The target is a KTSC domain-containing protein from Photobacterium: MIDWVIVSSDLIKKIGHDVTNDCLYIDFSQRDEYEVYANVSLYAFYHFSLATSIDEYYQQVIRSSYSLKH

The starting design is a 92-residue minibinder: DNKAKIAVDAVRDKKTGEKVVKIFVAGKFSEENAIKLHKLLQKRVKEKFGVDKVVVAIEDEENPDEGFSVEEAVKRAIEKLKKSEKLKKLLQ

The predicted pose of the binder on its target:
């Protein structure tokens, strides 16, 4: 259902992908909340998971390029 | 039997000039062991190869049937990096 990957980040603990709905889940390191972004392909998910700076990619690409669902 | 699947890459960051190693581990580790593996890979790979940054992504398994060995995964990742032509060129 959701494929989770632990990433190299101080801000983000892990990211998940729901292949059925093409949704990206973000689980943060220091918070009990999570975010869900729409229309994130599996390719974009893995590209994010191995970005040179996960935190920079999140702030500059994810938040600006995809629609927050939750 | 199944061992963790490991993919490695090595790049130079165009913006910073940093030497970056990227490691993806598909091994179905528990969250606790994935965190341990993450820390060990960053430490061991930086020490061994002298790169500026190590980016690691590890598949997380909520209920793994068997834990994969963290130390075995580290050893195998280093072995793959030793054979990596991209890393060899990056370190020249």
């Amino acid at each position: 259902m959701i494929d989770w990957v632990i990433v190299s980040s101080d801000l983000i603990k892990k990211i998940g992908h729901d292949v059925t709905n093409d949704c990206l889940y973000i689980d943060f390191s220091q918070r009990d909340e999570y975010e869900v972004y729409a229309n994130v392909s599996l390719y974009a998910f893995y590209h994010f998971s191995l970005a040179t700076s996960i935190d920079e990619y999140y702030q500059q690409v994810i938040r600006s390029s995809y629609s927050l669902k939750h | 039997d199944n061992k963790a699947k490991i993919a490695v890459d090595a790049v130079r960051d165009k913006k910073t000039g940093e030497k970056v190693v990227k490691i993806f581990v598909a091994g179905k580790f528990s969250e606790e062991n994935a965190i341990k593996l993450h820390k060990l890979l960053q430490k061991r790979v930086k020490e061994k190869f002298g790169v500026d940054k190590v980016v690691v992504a590890i598949e997380d398994e909520e209920n793994p049937d068997e834990g994969f060995s963290v130390e075995e995964a580290v050893k195998r990742a280093i072995e793959k990096l030793k054979k990596s032509e991209k890393l060899k060129k990056l370190l020249q």

The site joins a strand edge, target Trp4 through Ser8, to a neighboring patch around target Tyr46, Ser49, Leu50 and Thr52. All structures and binding changes described here are computed, not measured in a laboratory.

The binder's third strand pairs with that edge through the backbones of Val56, Ile58 and Asp60, while binder Phe24, Val55 and Ala57 gather around target Leu50. From the first helix, binder Glu31 forms salt bridges with target Lys13 and Lys14. Each round alters the best design so far, called the reference.

In round 1, with alanine 34 to tyrosine and alanine 57 to isoleucine in place, predicted binding is far weaker than for the reference. Binder Ala34 only grazes target Ile6, and Ala57 rests against target Ser49 and Leu50. The variant has no reliable bound arrangement; either larger side chain may crowd the interface.

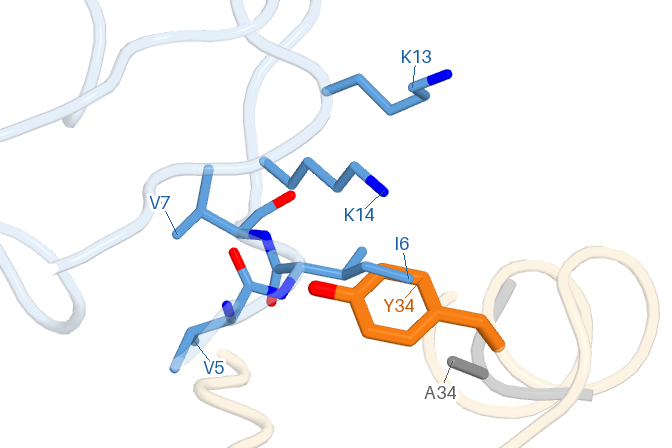
Alanine 34 to tyrosine, overlaid on the earlier pose near target Ile6, Lys13 and Lys14, with the old side chain gray, the new orange and target residues blue. Throughout, dashed lines are the polar contacts of just the one model drawn; the text follows the consensus of the predictions, so the two can differ.

Think of round 2, glutamate 31 to aspartate with alanine 57 to isoleucine, as a large downgrade to predicted binding. Again the binder cannot be placed confidently. Ile57 is common to both setbacks, although shortening the acid that reaches target Lys13 and Lys14 could contribute.

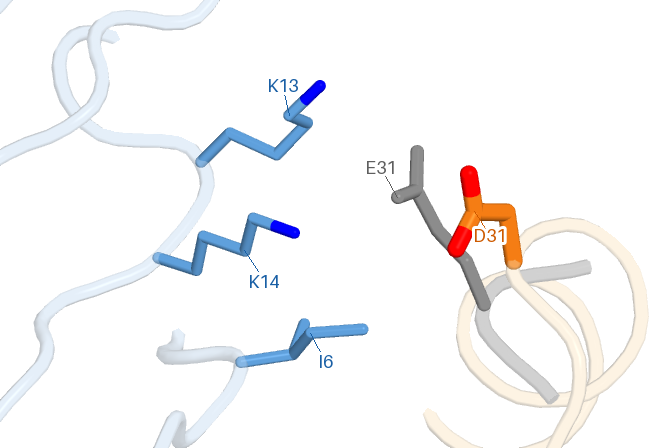
Glutamate 31 to aspartate, overlaid on the earlier pose near target Lys13 and Lys14.

In round 3, the binder bearing isoleucine 23 to alanine and glutamate 31 to aspartate is expected to stick worse than the reference. Asp31, a methylene shorter, keeps the salt bridge to target Lys13 but loses Lys14. Binder position 23 hardly meets target Leu50 in either form, though trimming it might loosen the fold.

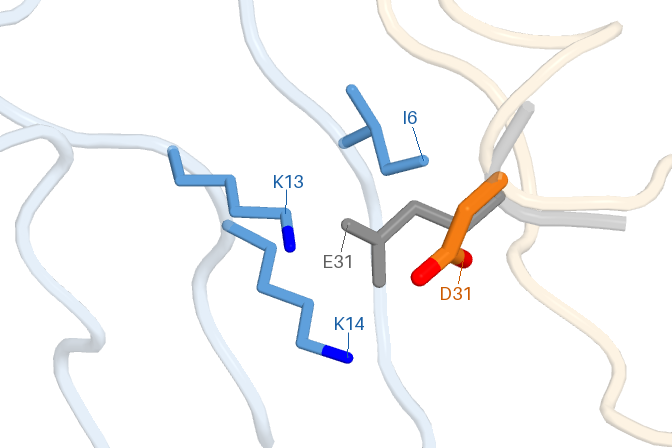
Glutamate 31 to aspartate, with target Ile6, Lys13 and Lys14.

With valine 55 to alanine and alanine 57 to methionine in round 4, modelled binding is far weaker. Both original residues lie against target Leu50, and the variant yields no trustworthy pose. Shrinking one while enlarging the other plausibly spoils the fit around that leucine.

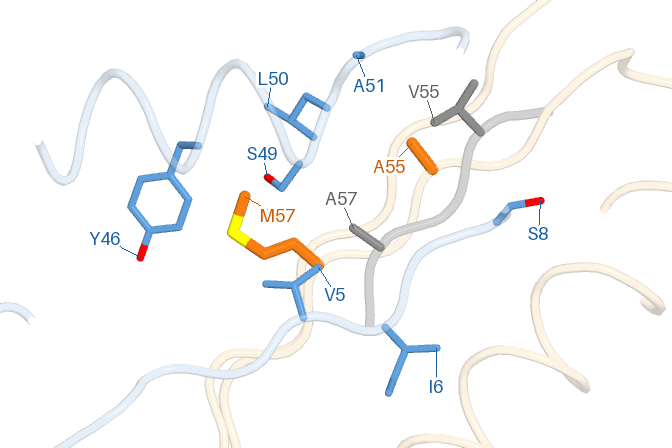
Valine 55 to alanine and alanine 57 to methionine, near target Tyr46, Ser49 and Leu50.

Round 5, isoleucine 58 to valine, counts as an upgrade to predicted binding. The backbone hydrogen bond to target Ile6 persists. Binder Ile35 now packs against Ile6, while binder Asp60 stops packing against target Trp4. Removing a methyl group may let the first helix settle onto the target. This variant becomes the reference.

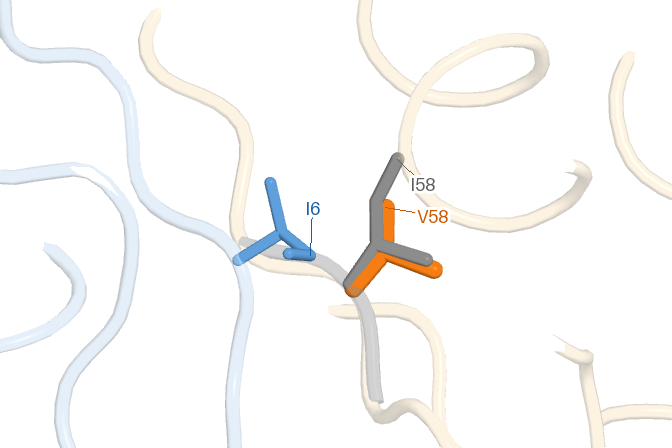
Isoleucine 58 to valine, beside target Ile6.

The round 6 binder, bearing aspartate 13 to tyrosine and lysine 22 to glutamine, is predicted to stick far worse. Tyr13 gains packing against target Thr52 and a hydrogen bond to target Glu56. Gln22 still bonds to the backbone of target Leu50, but lacks the lysine's packing there and its hydrogen bond to Thr52. Binder Lys53 also stops packing against Thr52, and these losses apparently outweigh the gains.

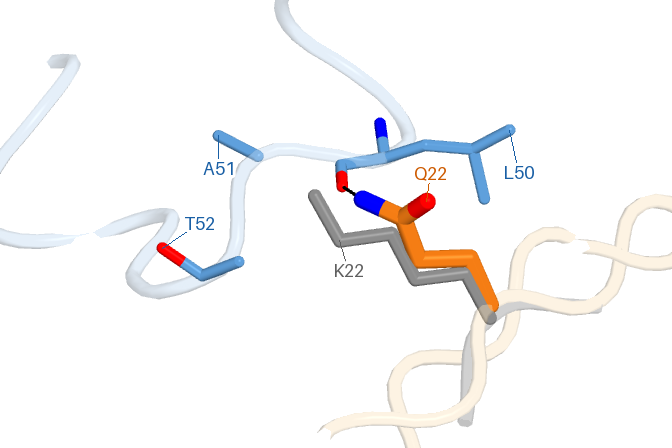
Lysine 22 to glutamine, with target Leu50, Ala51 and Thr52.

With glutamate 59 to aspartate in round 7, computed binding is weaker than for the reference. Either acid merely brushes target Trp4 and Val5. Elsewhere, binder Asp60 regains packing against Trp4, but Lys22 loses its bond to target Thr52 and Ile35 its packing against target Ile6, suggesting an indirect effect on seating.

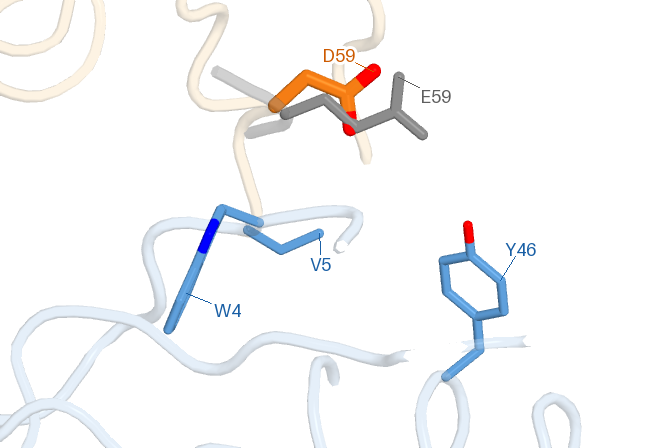
Glutamate 59 to aspartate, with target Trp4, Val5 and Tyr46.

Round 8 combines lysine 15 to histidine, valine 58 to tryptophan and aspartate 60 to tyrosine, a large downgrade to predicted binding. No dependable pose emerges. Binder Lys15 only skims target Glu56 in the reference, whereas positions 58 and 60 pair with the target strand. A bulky indole where valine outperforms isoleucine is a plausible cause, but is not tested alone.

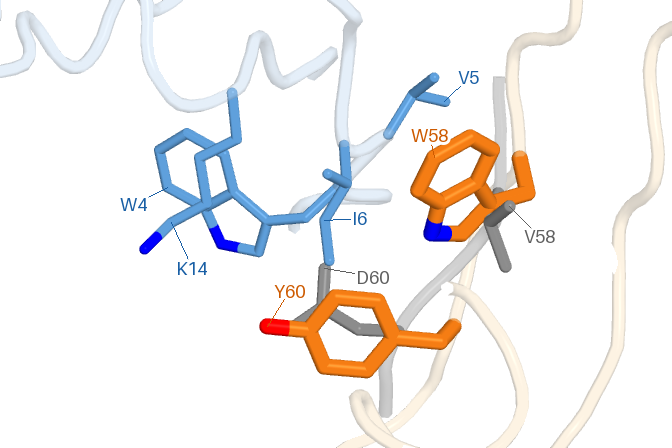
Valine 58 to tryptophan and aspartate 60 to tyrosine, near target Trp4, Ile6 and Lys14.

In round 9, the binder bearing histidine 38 to isoleucine is expected to stick about as well as the reference. Ile38 keeps the packing against target Ile6 and Val7 but gives up hydrogen bonds to Val7 and Ser8. Binder Glu31 and Ala34 move against Ile6 as Ile35 leaves it, so new packing may offset the lost bonds. The reference keeps His38.

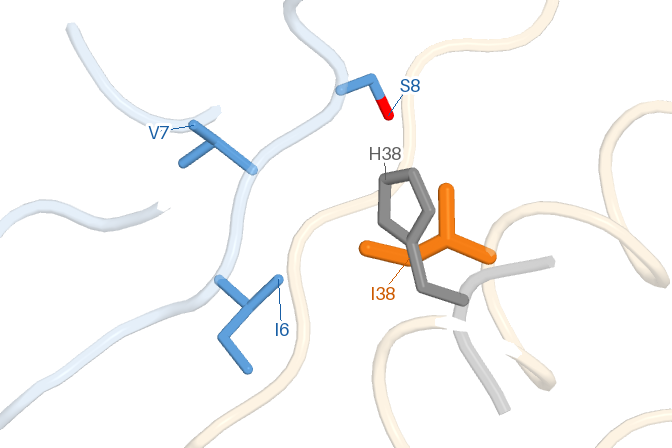
Histidine 38 to isoleucine, with target Ile6, Val7 and Ser8.

With lysine 15 to glutamine and glutamate 59 to aspartate in round 10, predicted binding is far weaker. Asp59 again makes only glancing contact, and Gln15 loses the lysine's faint contact with target Glu56. The drop exceeds that for Asp59 alone, suggesting that a positive charge near Glu56 is useful even without close contact.

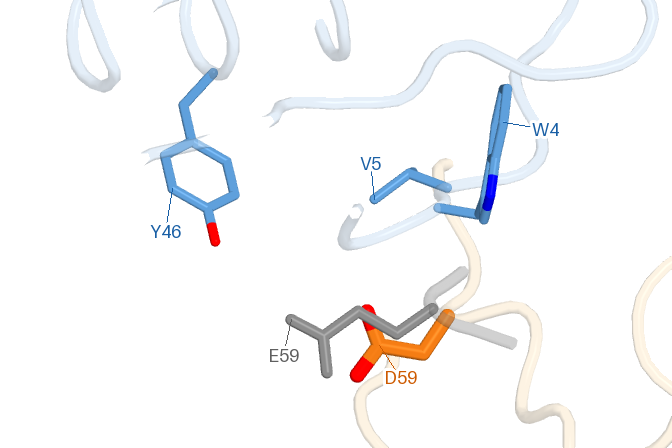
Glutamate 59 to aspartate, beside target Trp4, Val5 and Tyr46.

Think of round 11, lysine 15 to isoleucine, glutamate 31 to methionine and lysine 53 to glutamine, as a severe downgrade to modelled binding. The variant finds no convincing placement. Methionine cannot form salt bridges with target Lys13 and Lys14, and the binder lysines facing target Glu56 and Thr52 are gone too, so the blame cannot be apportioned.

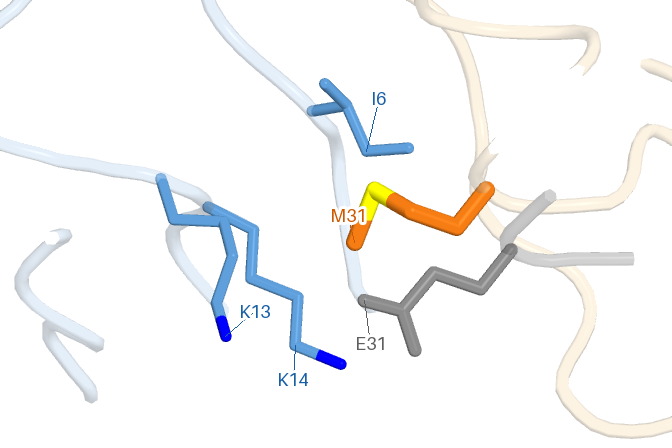
Glutamate 31 to methionine, with target Ile6, Lys13 and Lys14.

The round 12 binder, bearing valine 58 to aspartate, is predicted to stick far worse. Where valine pairs with target Ile6, aspartate leaves the whole pose uncertain. It is a poor strand former, and its charge is probably costly to bury beside a hydrophobic residue.

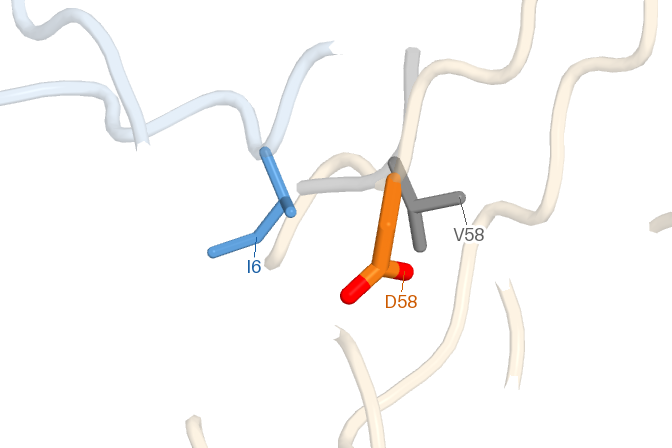
Valine 58 to aspartate, beside target Ile6.

With valine 20 to serine and glutamate 59 to asparagine in round 13, computed binding is far weaker. Ser20, like the valine, scarcely reaches target Thr52, while Asn59 adds a hydrogen bond to the backbone of target Trp4 and binder Asp60 gains packing there. These contacts do not explain the drop.

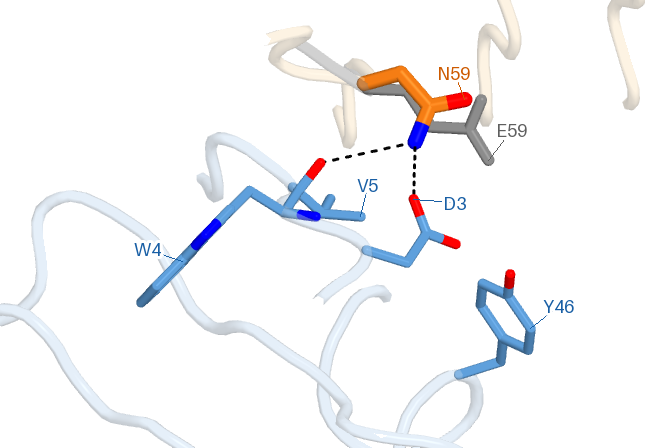
Glutamate 59 to asparagine, with target Asp3, Trp4, Val5 and Tyr46.

Round 14, valine 20 to proline, is a large downgrade to predicted binding. Contact with target Thr52 stays marginal, but binder Lys22 loses its hydrogen bond to that residue. Proline lacks an amide hydrogen and may distort the second strand, which carries both binder positions.

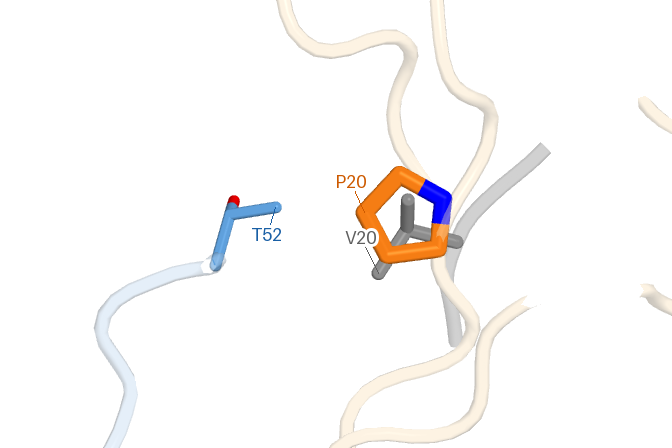
Valine 20 to proline, beside target Thr52.

In round 15, the binder bearing glutamate 31 to aspartate, alanine 57 to methionine and glutamate 59 to proline is expected to stick far worse. No reliable complex is found. A shorter reach toward the target lysines, extra bulk against target Leu50 and a proline in the pairing strand could each contribute.

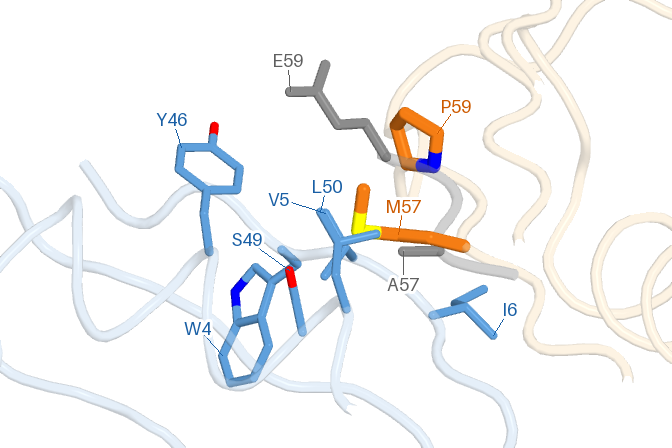
Alanine 57 to methionine and glutamate 59 to proline, near target Trp4, Val5, Ser49 and Leu50.

With histidine 38 to leucine and valine 74 to leucine in round 16, predicted binding is stronger than for the reference. Leu38 sheds the histidine's hydrogen bonds but still covers target Ile6 and Val7, and binder Ala34 gains packing against Ile6. Position 74, in the binder's second helix, makes no lasting target contact before or after. The gain could reflect hydrophobic fit, a change within the fold, or both. Both leucines are carried forward.

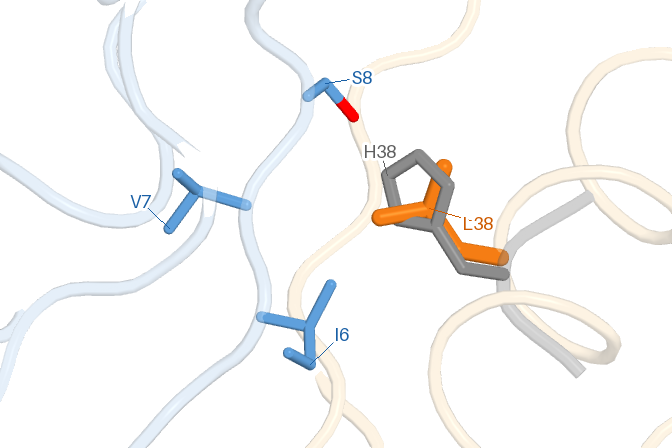
Histidine 38 to leucine, with target Ile6, Val7 and Ser8.

Think of round 17, arginine 44 to glutamate, glutamate 59 to leucine and aspartate 60 to tyrosine, as an upgrade to predicted binding. Leu59 packs against target Asp3 and Val5, where the glutamate hardly engaged. Tyr60 keeps the backbone bond to target Trp4, packs against Trp4 as well as Ile6, and trades the salt bridge with target Lys14 for a hydrogen bond. Position 44, in the binder's first helix, stays off the interface. Binder Phe24 loses packing against Val5, and Ala34 against Ile6, yet better coverage of the strand may compensate. All three substitutions enter the reference, their separate contributions unresolved.

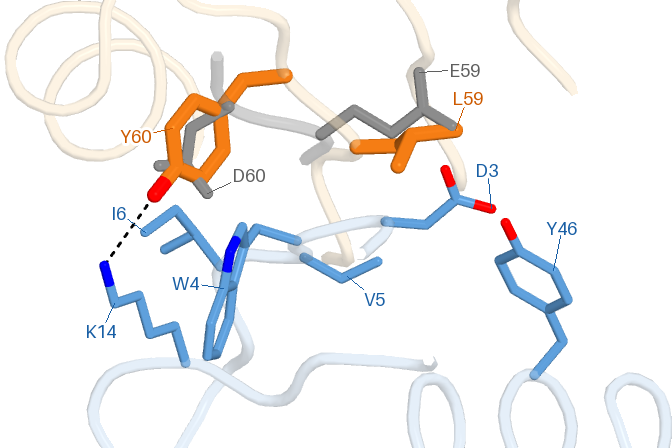
Glutamate 59 to leucine and aspartate 60 to tyrosine, with target Asp3, Trp4, Val5, Ile6 and Lys14.

The round 18 binder, bearing leucine 38 to isoleucine and leucine 59 to threonine, is predicted to stick worse. Ile38 holds target Ile6 but loses Val7, and Thr59 only brushes the target strand. Despite some new packing elsewhere, binder Glu31 loses its bridge to target Lys14, and Ala57 its packing against target Leu50. The beta-branched replacements may lack leucine's reach.

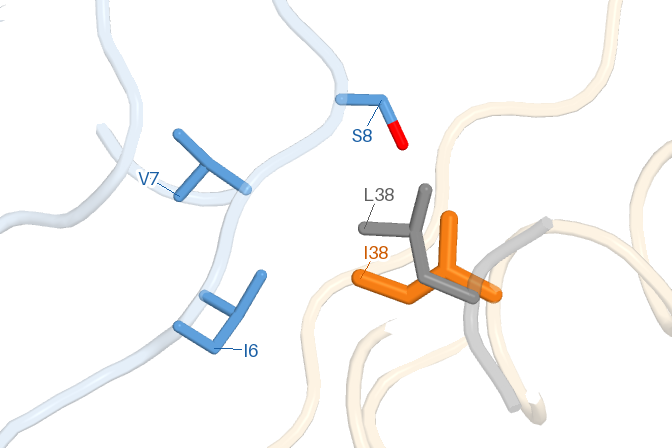
Leucine 38 to isoleucine, with target Ile6, Val7 and Ser8.

The best design is that of round 17, predicted to bind far better than the start, with a confidently modelled interface. It carries the new residues Leu38, Glu44, Val58, Leu59, Tyr60 and Leu74: DNKAKIAVDAVRDKKTGEKVVKIFVAGKFSEENAIKLLKLLQKEVKEKFGVDKVVVAVLYEENPDEGFSVEEALKRAIEKLKKSEKLKKLLQ

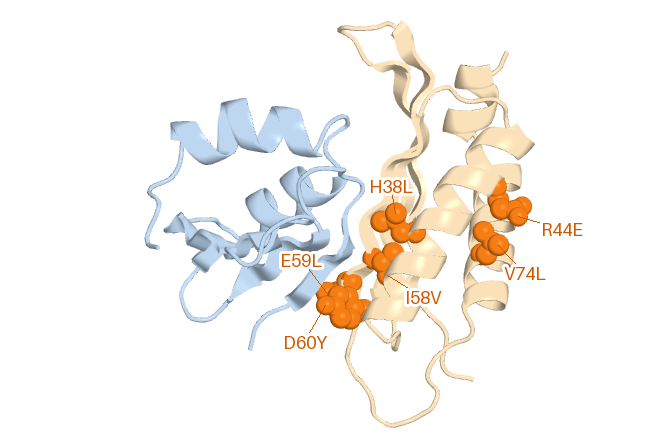
The final complex, with the target pale blue, the binder pale orange and side chains that differ from the start as orange spheres.

Against this target, the predictions favor a binder strand that pairs through positions 56, 58 and 60 with target Ser8, Ile6 and Trp4. They prefer compact, hydrophobic valine at binder position 58. Leucine at 59 and tyrosine at 60 cover the target strand, as do Ile35 and Leu38 from the binder's helix, although the gains at 38, 59 and 60 are seen only in combinations.

Around target Leu50 and Thr52, the favored binder retains Lys22, Phe24, Lys53, Val55 and a small Ala57. At the rim, it keeps the long acid Glu31 for target Lys13 and Lys14, and the positive Lys15 for target Glu56. The predictions argue against aspartate at binder positions 58 and 59 and proline at 20. Less directly, since these changes never appear alone, they also discourage added bulk at 57 or 58 and shortening or neutralizing Glu31.